# An antibody Fv against a Haloferax MarR family regulator

The surface this antibody covers is a short helical stretch and the loop that follows it, offering a small hydrophobic patch beside a cluster of acidic side chains. It belongs to a MarR family transcriptional regulator from Haloferax, of which the sequence here may be one domain.

Target: MTPEQGGHTPLSPRAKQAFEHLQPIIDEYESGMPVTDARQQLQSADQDPDAVDELLNKGYLYEVEGRVYVT

Starting design: VH: QVQLVQSGAEVKKPGASVKVSCKASGYTFTDTTMNWVRQAPGQGLEWMGWIFPKLDATNYAQKVQGRVTMTADTSTSTAYMDLRSLRSDDTAVYYCARRSIDELVRTLDVWGQGTTVTVSS VL: DIVMTQTPLSLSVTPGQPASISCKSSQSLVYRDGNNRRYWYLQKPGQPPQLLIYKASIRFSGVPDRFSGSGSGTDFTLKISRVEAEDVGIYYCMQKMYLPATFGQGTKVEIK

Here is the predicted structure of the unmutated complex.
């Protein structure tokens, strides 16, 4: 169960920016996006690659076997 | 009617670069990825990468990483594939193909007509 | 990279007869929701590829019902119940579940 609004711990501005960038890209990966690719995409967009860690910690993304999915 | 129209054939020498264009019409260009696929003479299809124009995000196949740049001009709905340091084995027909905007389909549903690039000395 | 292996690589068919093309992937291509993420394309002579089948078995818009796809896991089949002259070309299976997207070697279908 992943509510789209409310109930989630708020994101910092950098993590909100990262989520808005990554979410459509993750949808392109039919089997989840490698974590290393997620960090590279943020770096290429001049964003903080470590924002992935906040997204995972706060449950906006989850990780299975090195791949991230939108919760 | 969705259409992808590519630039014309190119003849290049080894070491040169080529930039192929792909003009999209009939859909919202920024809603999905534009993919590039090439086909060497008498050979199968090889995926080269995609660009997501909305995000200016790219993913390149490892075989061409470092030699390819994919770009998009959202004001003209045109995608570009720039391949540098050309070799004779880059001789191929280069296709652009969009990923379907229908999330149930999720694959390359509309293809450009192809651009022949010949690399010879 | 996921290797897609097609058999046969060439097929000569009498008009009106069935054809069957096999594709095997080097890894299972079943998505976590149970859906098969496999595709079939036809490239007619002098044309770009065109989509025939998505989700392993669903015909794309405008594709005649003589085309059918089946299979799961690593084994996939495209069948043409009655081959017609317009079906001549090279058939490719394809996956994009794992990047890089990869195609089979192609199966050339000819009328004899």

All structures and outcomes here are computed rather than measured, so real binding may differ. Numbering is sequential along each chain. Binder residues are marked VH or VL, and all others belong to the target. Each variant is built on and compared with the template, the best design so far.

## 1. VH p.Arg106Gly

VH Arg106, in CDR-H3, forms a salt bridge with Glu30 and a hydrogen bond to the Asp27 backbone. What happens when glycine takes its place?

Predicted affinity falls sharply, and no reliable binding arrangement emerges. Glycine has no side chain to reach either partner, which suggests that the arginine anchors this loop to the acidic cluster.

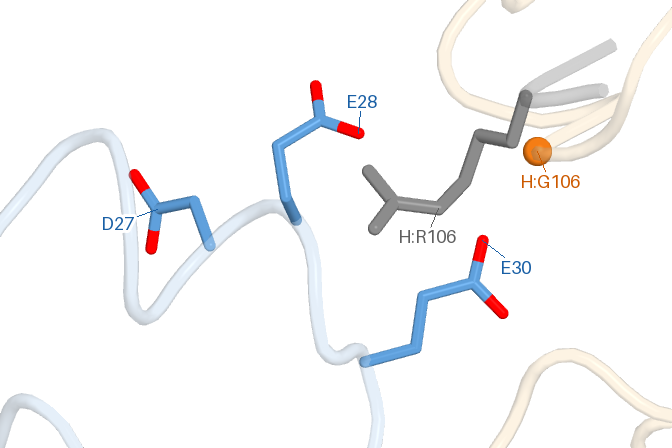
VH p.Arg106Gly with the old side chain in gray, the new residue in orange, and target Asp27, Glu28 and Glu30 in blue. Here and below, any dashes link polar atoms that lie close in one sampled model; the description keeps to bonds found in a majority of the models.

## 2. VL p.Met97Arg

VL Met97, in CDR-L3, lies against Glu30 and Ser31, and its backbone hydrogen-bonds to Ser31. Does arginine suit this spot?

The edit is predicted to be strongly deleterious, leaving the antibody's placement uncertain. Despite the nearby glutamate, a long charged side chain may fit poorly here and disturb the backbone bond.

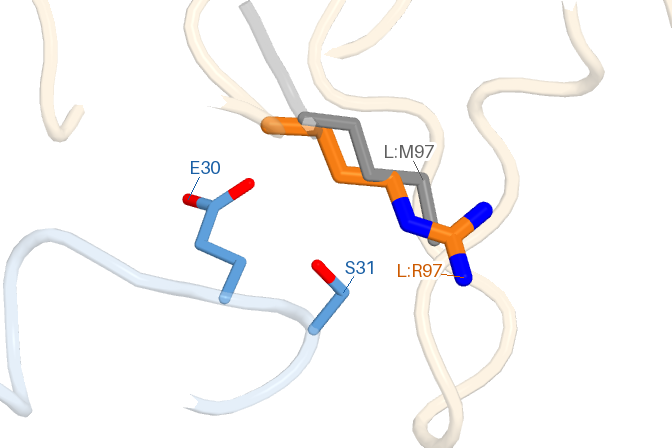
VL p.Met97Arg beside target Glu30 and Ser31.

## 3. VH p.Thr33Ser / VL p.Leu29Ser

VH Thr33, in CDR-H1, touches and hydrogen-bonds to Glu28, while VL Leu29, in CDR-L1, has no lasting target contact. Can serine serve at both?

The result is a predicted loss, with no dependable pose. Serine keeps threonine's hydroxyl but lacks the methyl that may position it, and the leucine may support its own loop. Either edit could be responsible.

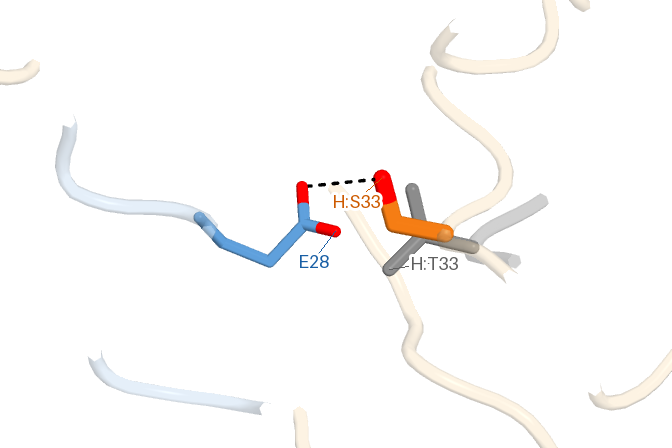
VH p.Thr33Ser beside target Glu28.

## 4. VL p.Tyr31Asn / VL p.Lys96Arg

VL Tyr31, in CDR-L1, covers Glu30 and Ser31 and bonds to the Glu30 backbone. VL Lys96, in CDR-L3, forms salt bridges with Glu28 and Glu30. How do asparagine and arginine compare?

Together they are predicted to be beneficial, and this variant becomes the template. VL Asn31 only grazes Glu30, while VL Arg96 holds Glu28 by both its carboxylate and its backbone. Glu30 loses a hydrogen bond from VL Tyr39 but gains a salt bridge with VL Arg37. Giving each glutamate its own VL arginine may explain the gain, though neither edit can take sole credit.

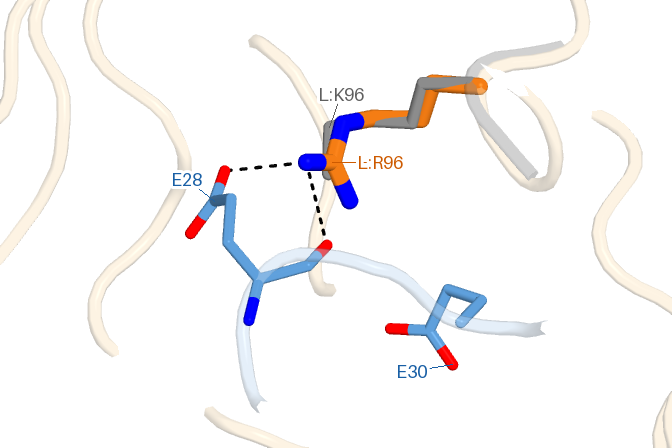
VL p.Lys96Arg beside target Glu28 and Glu30.

## 5. VH p.Thr58Pro / VL p.Arg32Ile

The backbone of VH Thr58, in CDR-H2, hydrogen-bonds to Gln41, and VL Arg32, in CDR-L1, rests on Tyr69. What do proline and isoleucine bring?

They bring a large predicted loss, and the complex cannot be modelled reliably. Proline restricts the backbone and removes its amide hydrogen, possibly distorting CDR-H2, while isoleucine may not reach Tyr69.

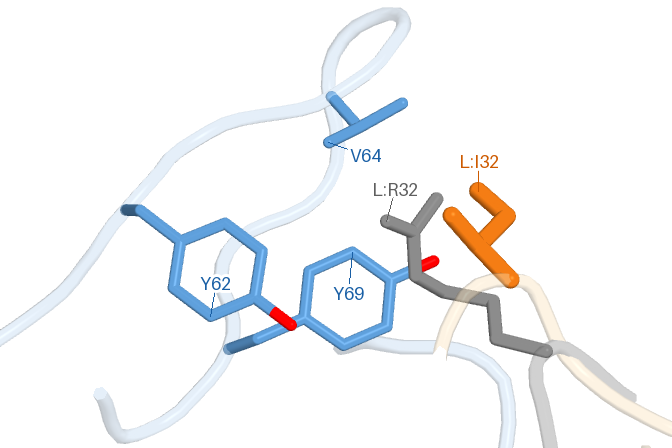
VL p.Arg32Ile near target Tyr62, Val64 and Tyr69.

## 6. VH p.Arg106Gly / VL p.Arg96Lys

VH Arg106 engages Asp27 and Glu30, and VL Arg96 engages Glu28. What if the first becomes glycine and the second returns to lysine?

The pair is predicted to be severely damaging and yields no trustworthy pose. The glycine edit did similar harm alone in variant 1, so this says little about the lysine.

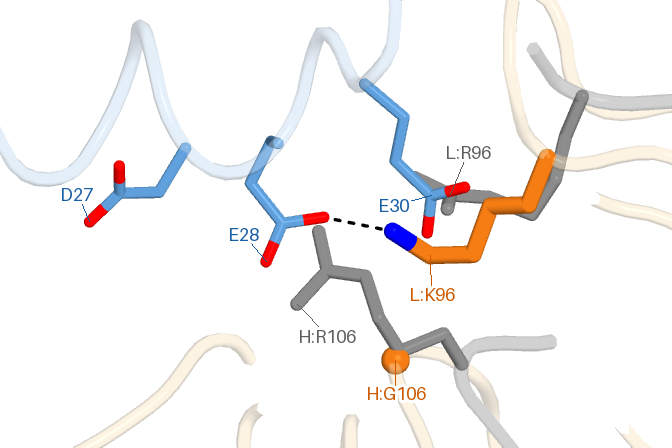
VH p.Arg106Gly / VL p.Arg96Lys with target Asp27, Glu28 and Glu30.

## 7. VH p.Asn59Asp / VL p.Arg32Pro

VH Asn59, in CDR-H2, hydrogen-bonds to Tyr29, and VL Arg32 leans on Tyr69. How do aspartate and proline fare?

Predicted affinity falls steeply. VH Asp59 keeps the hydrogen bond but brings a negative charge close to Asp37. VL Pro32 loses Tyr69, although VL Asn31 gains a bond to the Glu30 backbone. Repulsion and lost packing may both contribute.

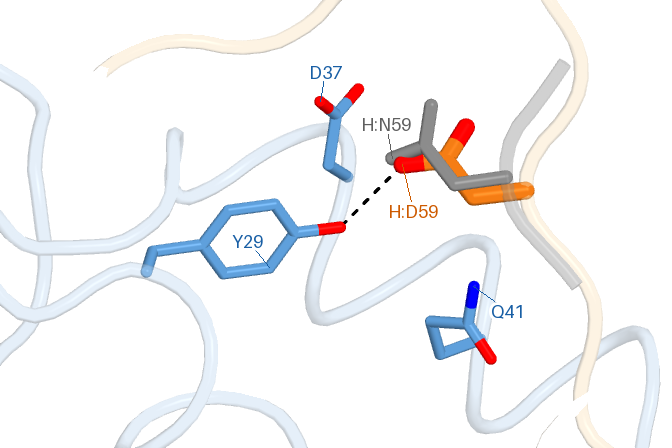
VH p.Asn59Asp near target Tyr29, Asp37 and Gln41.

## 8. VH p.Thr58Asn / VL p.Tyr98Arg

VH Thr58 meets Gln41 through its backbone, while VL Tyr98, in CDR-L3, lies against Ser31 and Arg67. Do asparagine and arginine fit?

They are predicted to diminish binding greatly, with no clear docking arrangement. A positive charge near Arg67 could be repelled, but the VH edit cannot be ruled out.

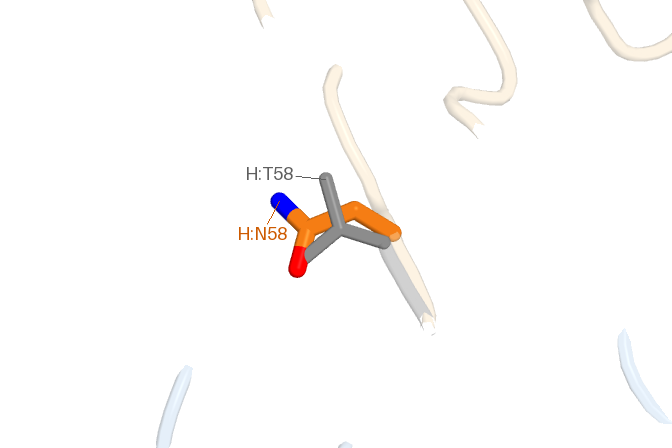
VH p.Thr58Asn laid onto the template's pose, with no target residue close enough to draw.

## 9. VH p.Asn59Glu / VL p.Arg32Lys

Consider again VH Asn59, bonded to Tyr29, and VL Arg32, resting on Tyr69. What about glutamate and lysine?

This combination is predicted to be deleterious. VH Glu59 touches Tyr29 without the hydrogen bond and sits near Asp37, while VL Lys32 loses Tyr69. New bonds form to Glu30 and Ser31, but packing thins elsewhere. As in variant 7, repulsion cannot be separated from the loss of VL Arg32.

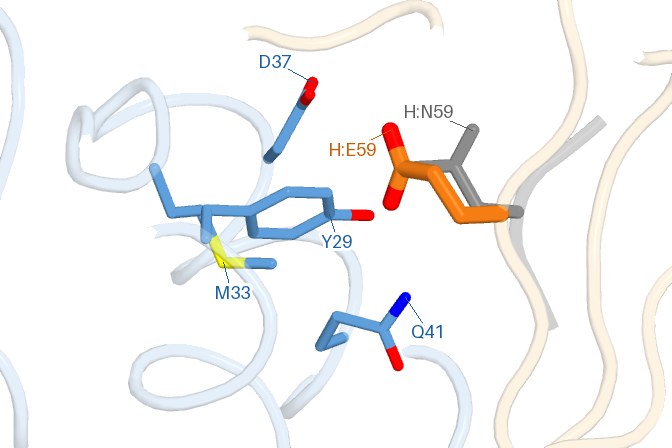
VH p.Asn59Glu near target Tyr29, Met33, Asp37 and Gln41.

## 10. VL p.Arg32Ser / VL p.Leu99Ile

VL Arg32 contacts Tyr69, and VL Leu99, in CDR-L3, contacts Tyr29. What follows from serine at the first and isoleucine at the second?

A large predicted loss follows, and the pose becomes uncertain. Serine is probably too short for Tyr69, and isoleucine's branch near the backbone may alter the fit against Tyr29.

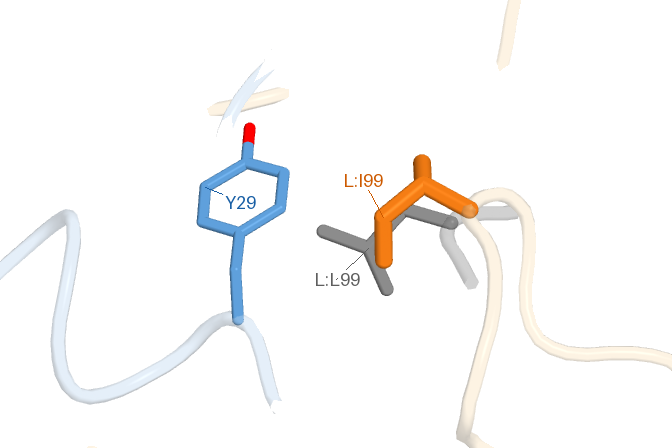
VL p.Leu99Ile laid onto the template's pose beside target Tyr29.

## 11. VL p.Arg38Leu

VL Arg38, in CDR-L1, makes no consistent contact with the target. Does a leucine there matter?

It is predicted to boost binding and joins the template. The leucine makes no consistent contact either, so the interface does not explain the gain. An effect on the loop that presents neighbouring VL Arg37 to Glu30 is one possibility.

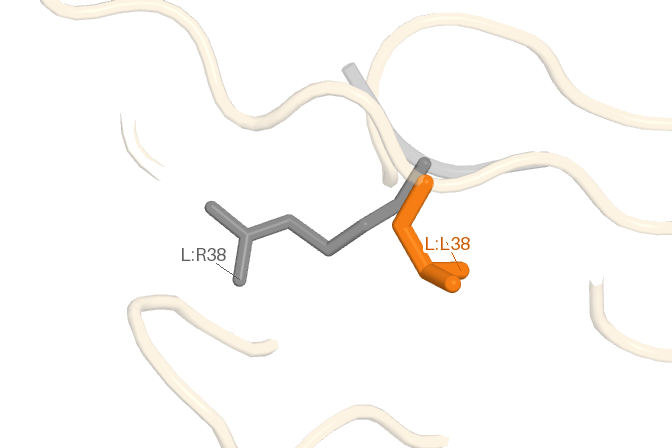
VL p.Arg38Leu, with no target residue close enough to draw.

## 12. VH p.Arg106Asn / VL p.Met97Ser

VH Arg106 now forms salt bridges with both Asp27 and Glu30, and VL Met97 still lies along Glu30 and Ser31. Can smaller polar residues stand in?

Predicted affinity falls a long way, and no convincing complex forms. Asparagine lacks arginine's charge and reach, a likely cause given variant 1, though the serine may contribute.

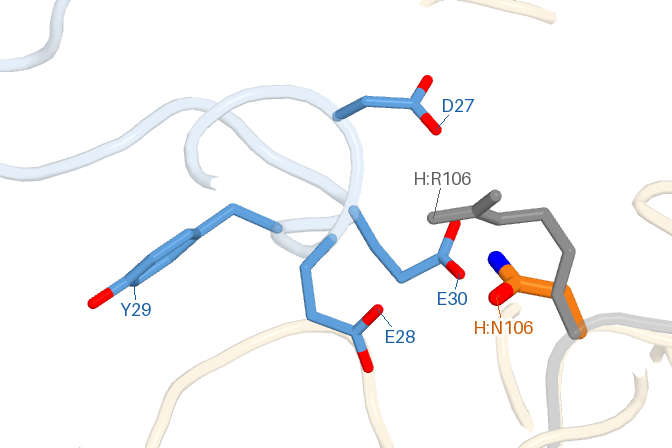
VH p.Arg106Asn laid onto the template's pose with target Asp27, Glu28, Tyr29 and Glu30.

## 13. VH p.Leu55Phe / VH p.Leu104Arg

VH Leu55, in CDR-H2, sits on His21, Pro24 and Ile25, whereas VH Leu104, in CDR-H3, has no regular target partner. What do phenylalanine and arginine change?

They are predicted to be advantageous, and both are carried forward. VH Phe55 covers the same patch and takes over the backbone bond to Gln41 from VH Thr58. VH Trp50 gains contact with Tyr29, and VH Phe52 with Ile25. Asp27 loses its salt bridge with VH Arg106 but also its unfavorable closeness to VH Glu103. The ring may fill the patch better, and the added positive charge may suit the acidic surface, but their shares are unknown.

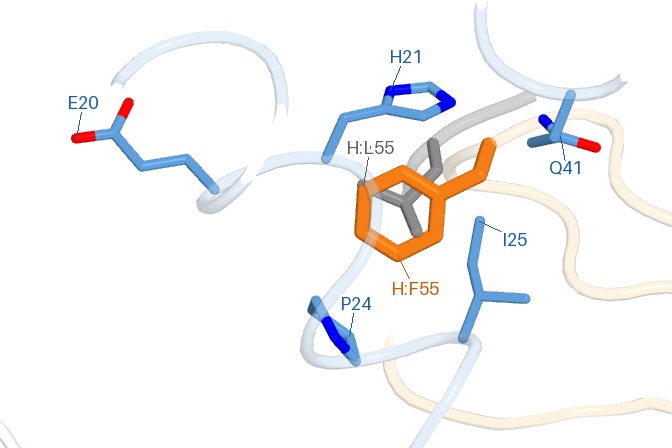
VH p.Leu55Phe among target Glu20, His21, Pro24, Ile25 and Gln41.

## 14. VH p.Thr58Glu / VL p.Tyr98Asn

VH Thr58 now only brushes Tyr29, and VL Tyr98 rests on Ser31. How does the design respond to glutamate and asparagine?

It shows a predicted loss. VH Glu58 finds no stable partner, yet VL Asn98 hydrogen-bonds to Ser31, and VH Arg99 and VH Arg106 gain salt bridges with Asp27. These contacts do not readily explain the loss, though the missing aromatic ring or the extra negative charge might.

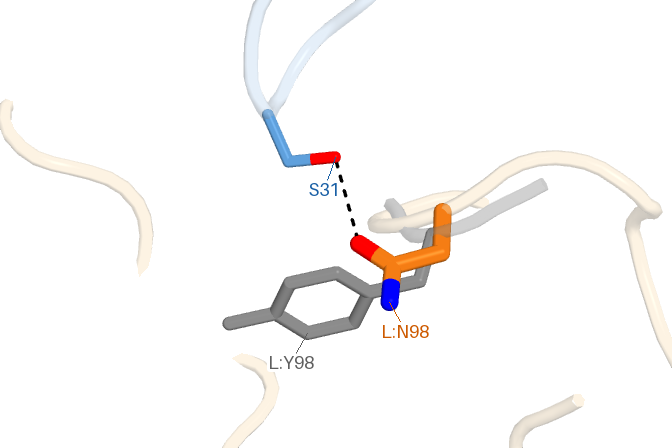
VL p.Tyr98Asn beside target Ser31.

## 15. VH p.Asp56Asn / VL p.Asn31Tyr

VH Asp56, in CDR-H2, skims Gln41, and VL Asn31 skims Glu30. What comes of removing the charge and restoring the tyrosine?

The change is predicted to be neutral, so the template stays. VH Asn56 remains marginal, VL Tyr31 lies against Glu30, and VL Arg96 adds a salt bridge to Glu30. This hints that VL Arg96 mattered more in variant 4, although the VH edit clouds the comparison.

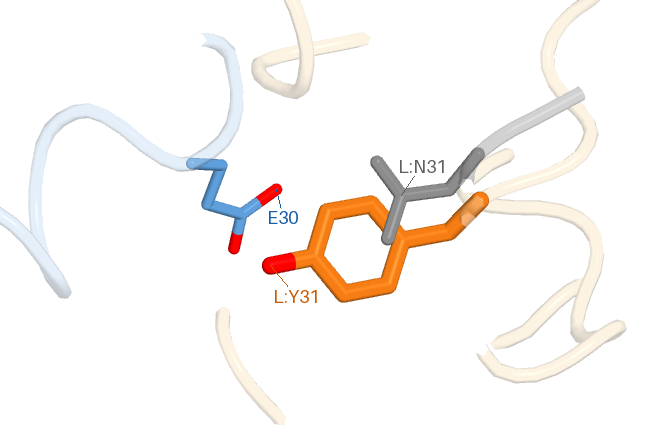
VL p.Asn31Tyr beside target Glu30.

## 16. VL p.Tyr39Gln / VL p.Met97Asn

VL Tyr39, in CDR-L1, no longer has a steady target partner, while VL Met97 touches Glu30 and bonds to Ser31 through its backbone. Will glutamine and asparagine do?

They are predicted to be tolerated, with no clear gain, and are not kept. VL Asn97 gives up the packing but preserves the backbone bond, while VH Arg106 gains a salt bridge to Glu28 and VL Arg96 one to Glu30. The backbone bond may matter more than methionine itself.

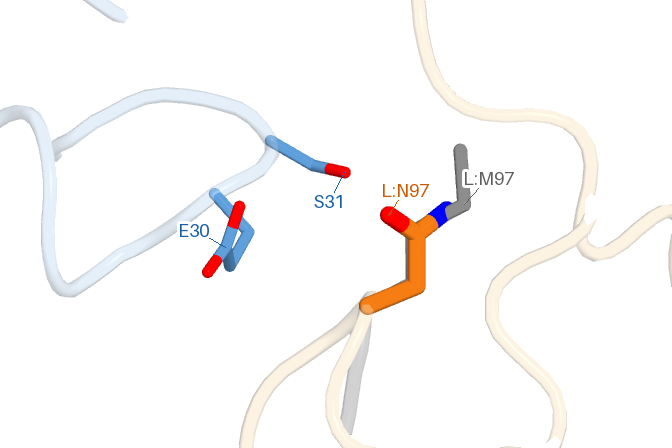
VL p.Met97Asn beside target Glu30 and Ser31.

## What this target wants from a binder

The best design is variant 13, carrying VH p.Leu55Phe / VH p.Leu104Arg / VL p.Tyr31Asn / VL p.Arg38Leu / VL p.Lys96Arg. It shows a large predicted gain over the start, with a confidently modelled interface.

Final design: VH: QVQLVQSGAEVKKPGASVKVSCKASGYTFTDTTMNWVRQAPGQGLEWMGWIFPKFDATNYAQKVQGRVTMTADTSTSTAYMDLRSLRSDDTAVYYCARRSIDERVRTLDVWGQGTTVTVSS VL: DIVMTQTPLSLSVTPGQPASISCKSSQSLVNRDGNNRLYWYLQKPGQPPQLLIYKASIRFSGVPDRFSGSGSGTDFTLKISRVEAEDVGIYYCMQRMYLPATFGQGTKVEIK

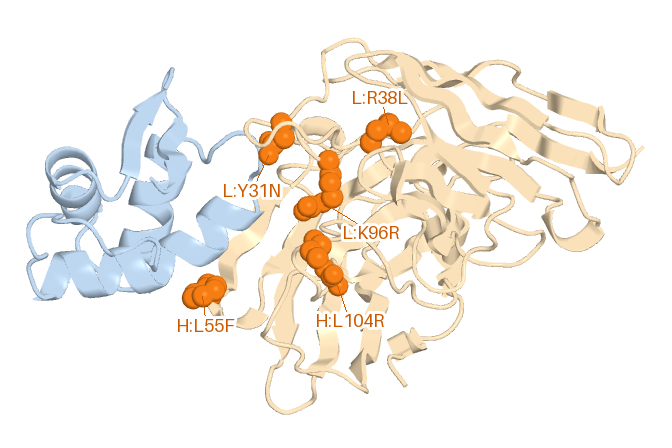
The final complex, with the target in pale blue, the binder in pale orange and side chains that differ from the start as orange spheres.

The predictions favor arginines around the acidic cluster: VH Arg99 and VL Arg96 on Glu28, and VH Arg106 and VL Arg37 on Glu30. The evidence is firmest for VH Arg106. They also favor aromatic rings at VH 50, 52 and 55, covering the stretch from His21 to Tyr29, and leucine over arginine at VL 38, outside the direct contacts.

Around this core, the favored design keeps neutral hydrogen bonding from VH Thr33 to Glu28 and VH Asn59 to Tyr29, the VL 97 backbone bond to Ser31, and packing from VL Tyr98 and VL Leu99.

The clearest things to avoid are removing VH Arg106 and putting arginine at VL 97. Paired edits also argue, less certainly, against an acid at VH 59 near Asp37 and against replacing VH Thr58, VL Arg32 or VL Tyr98.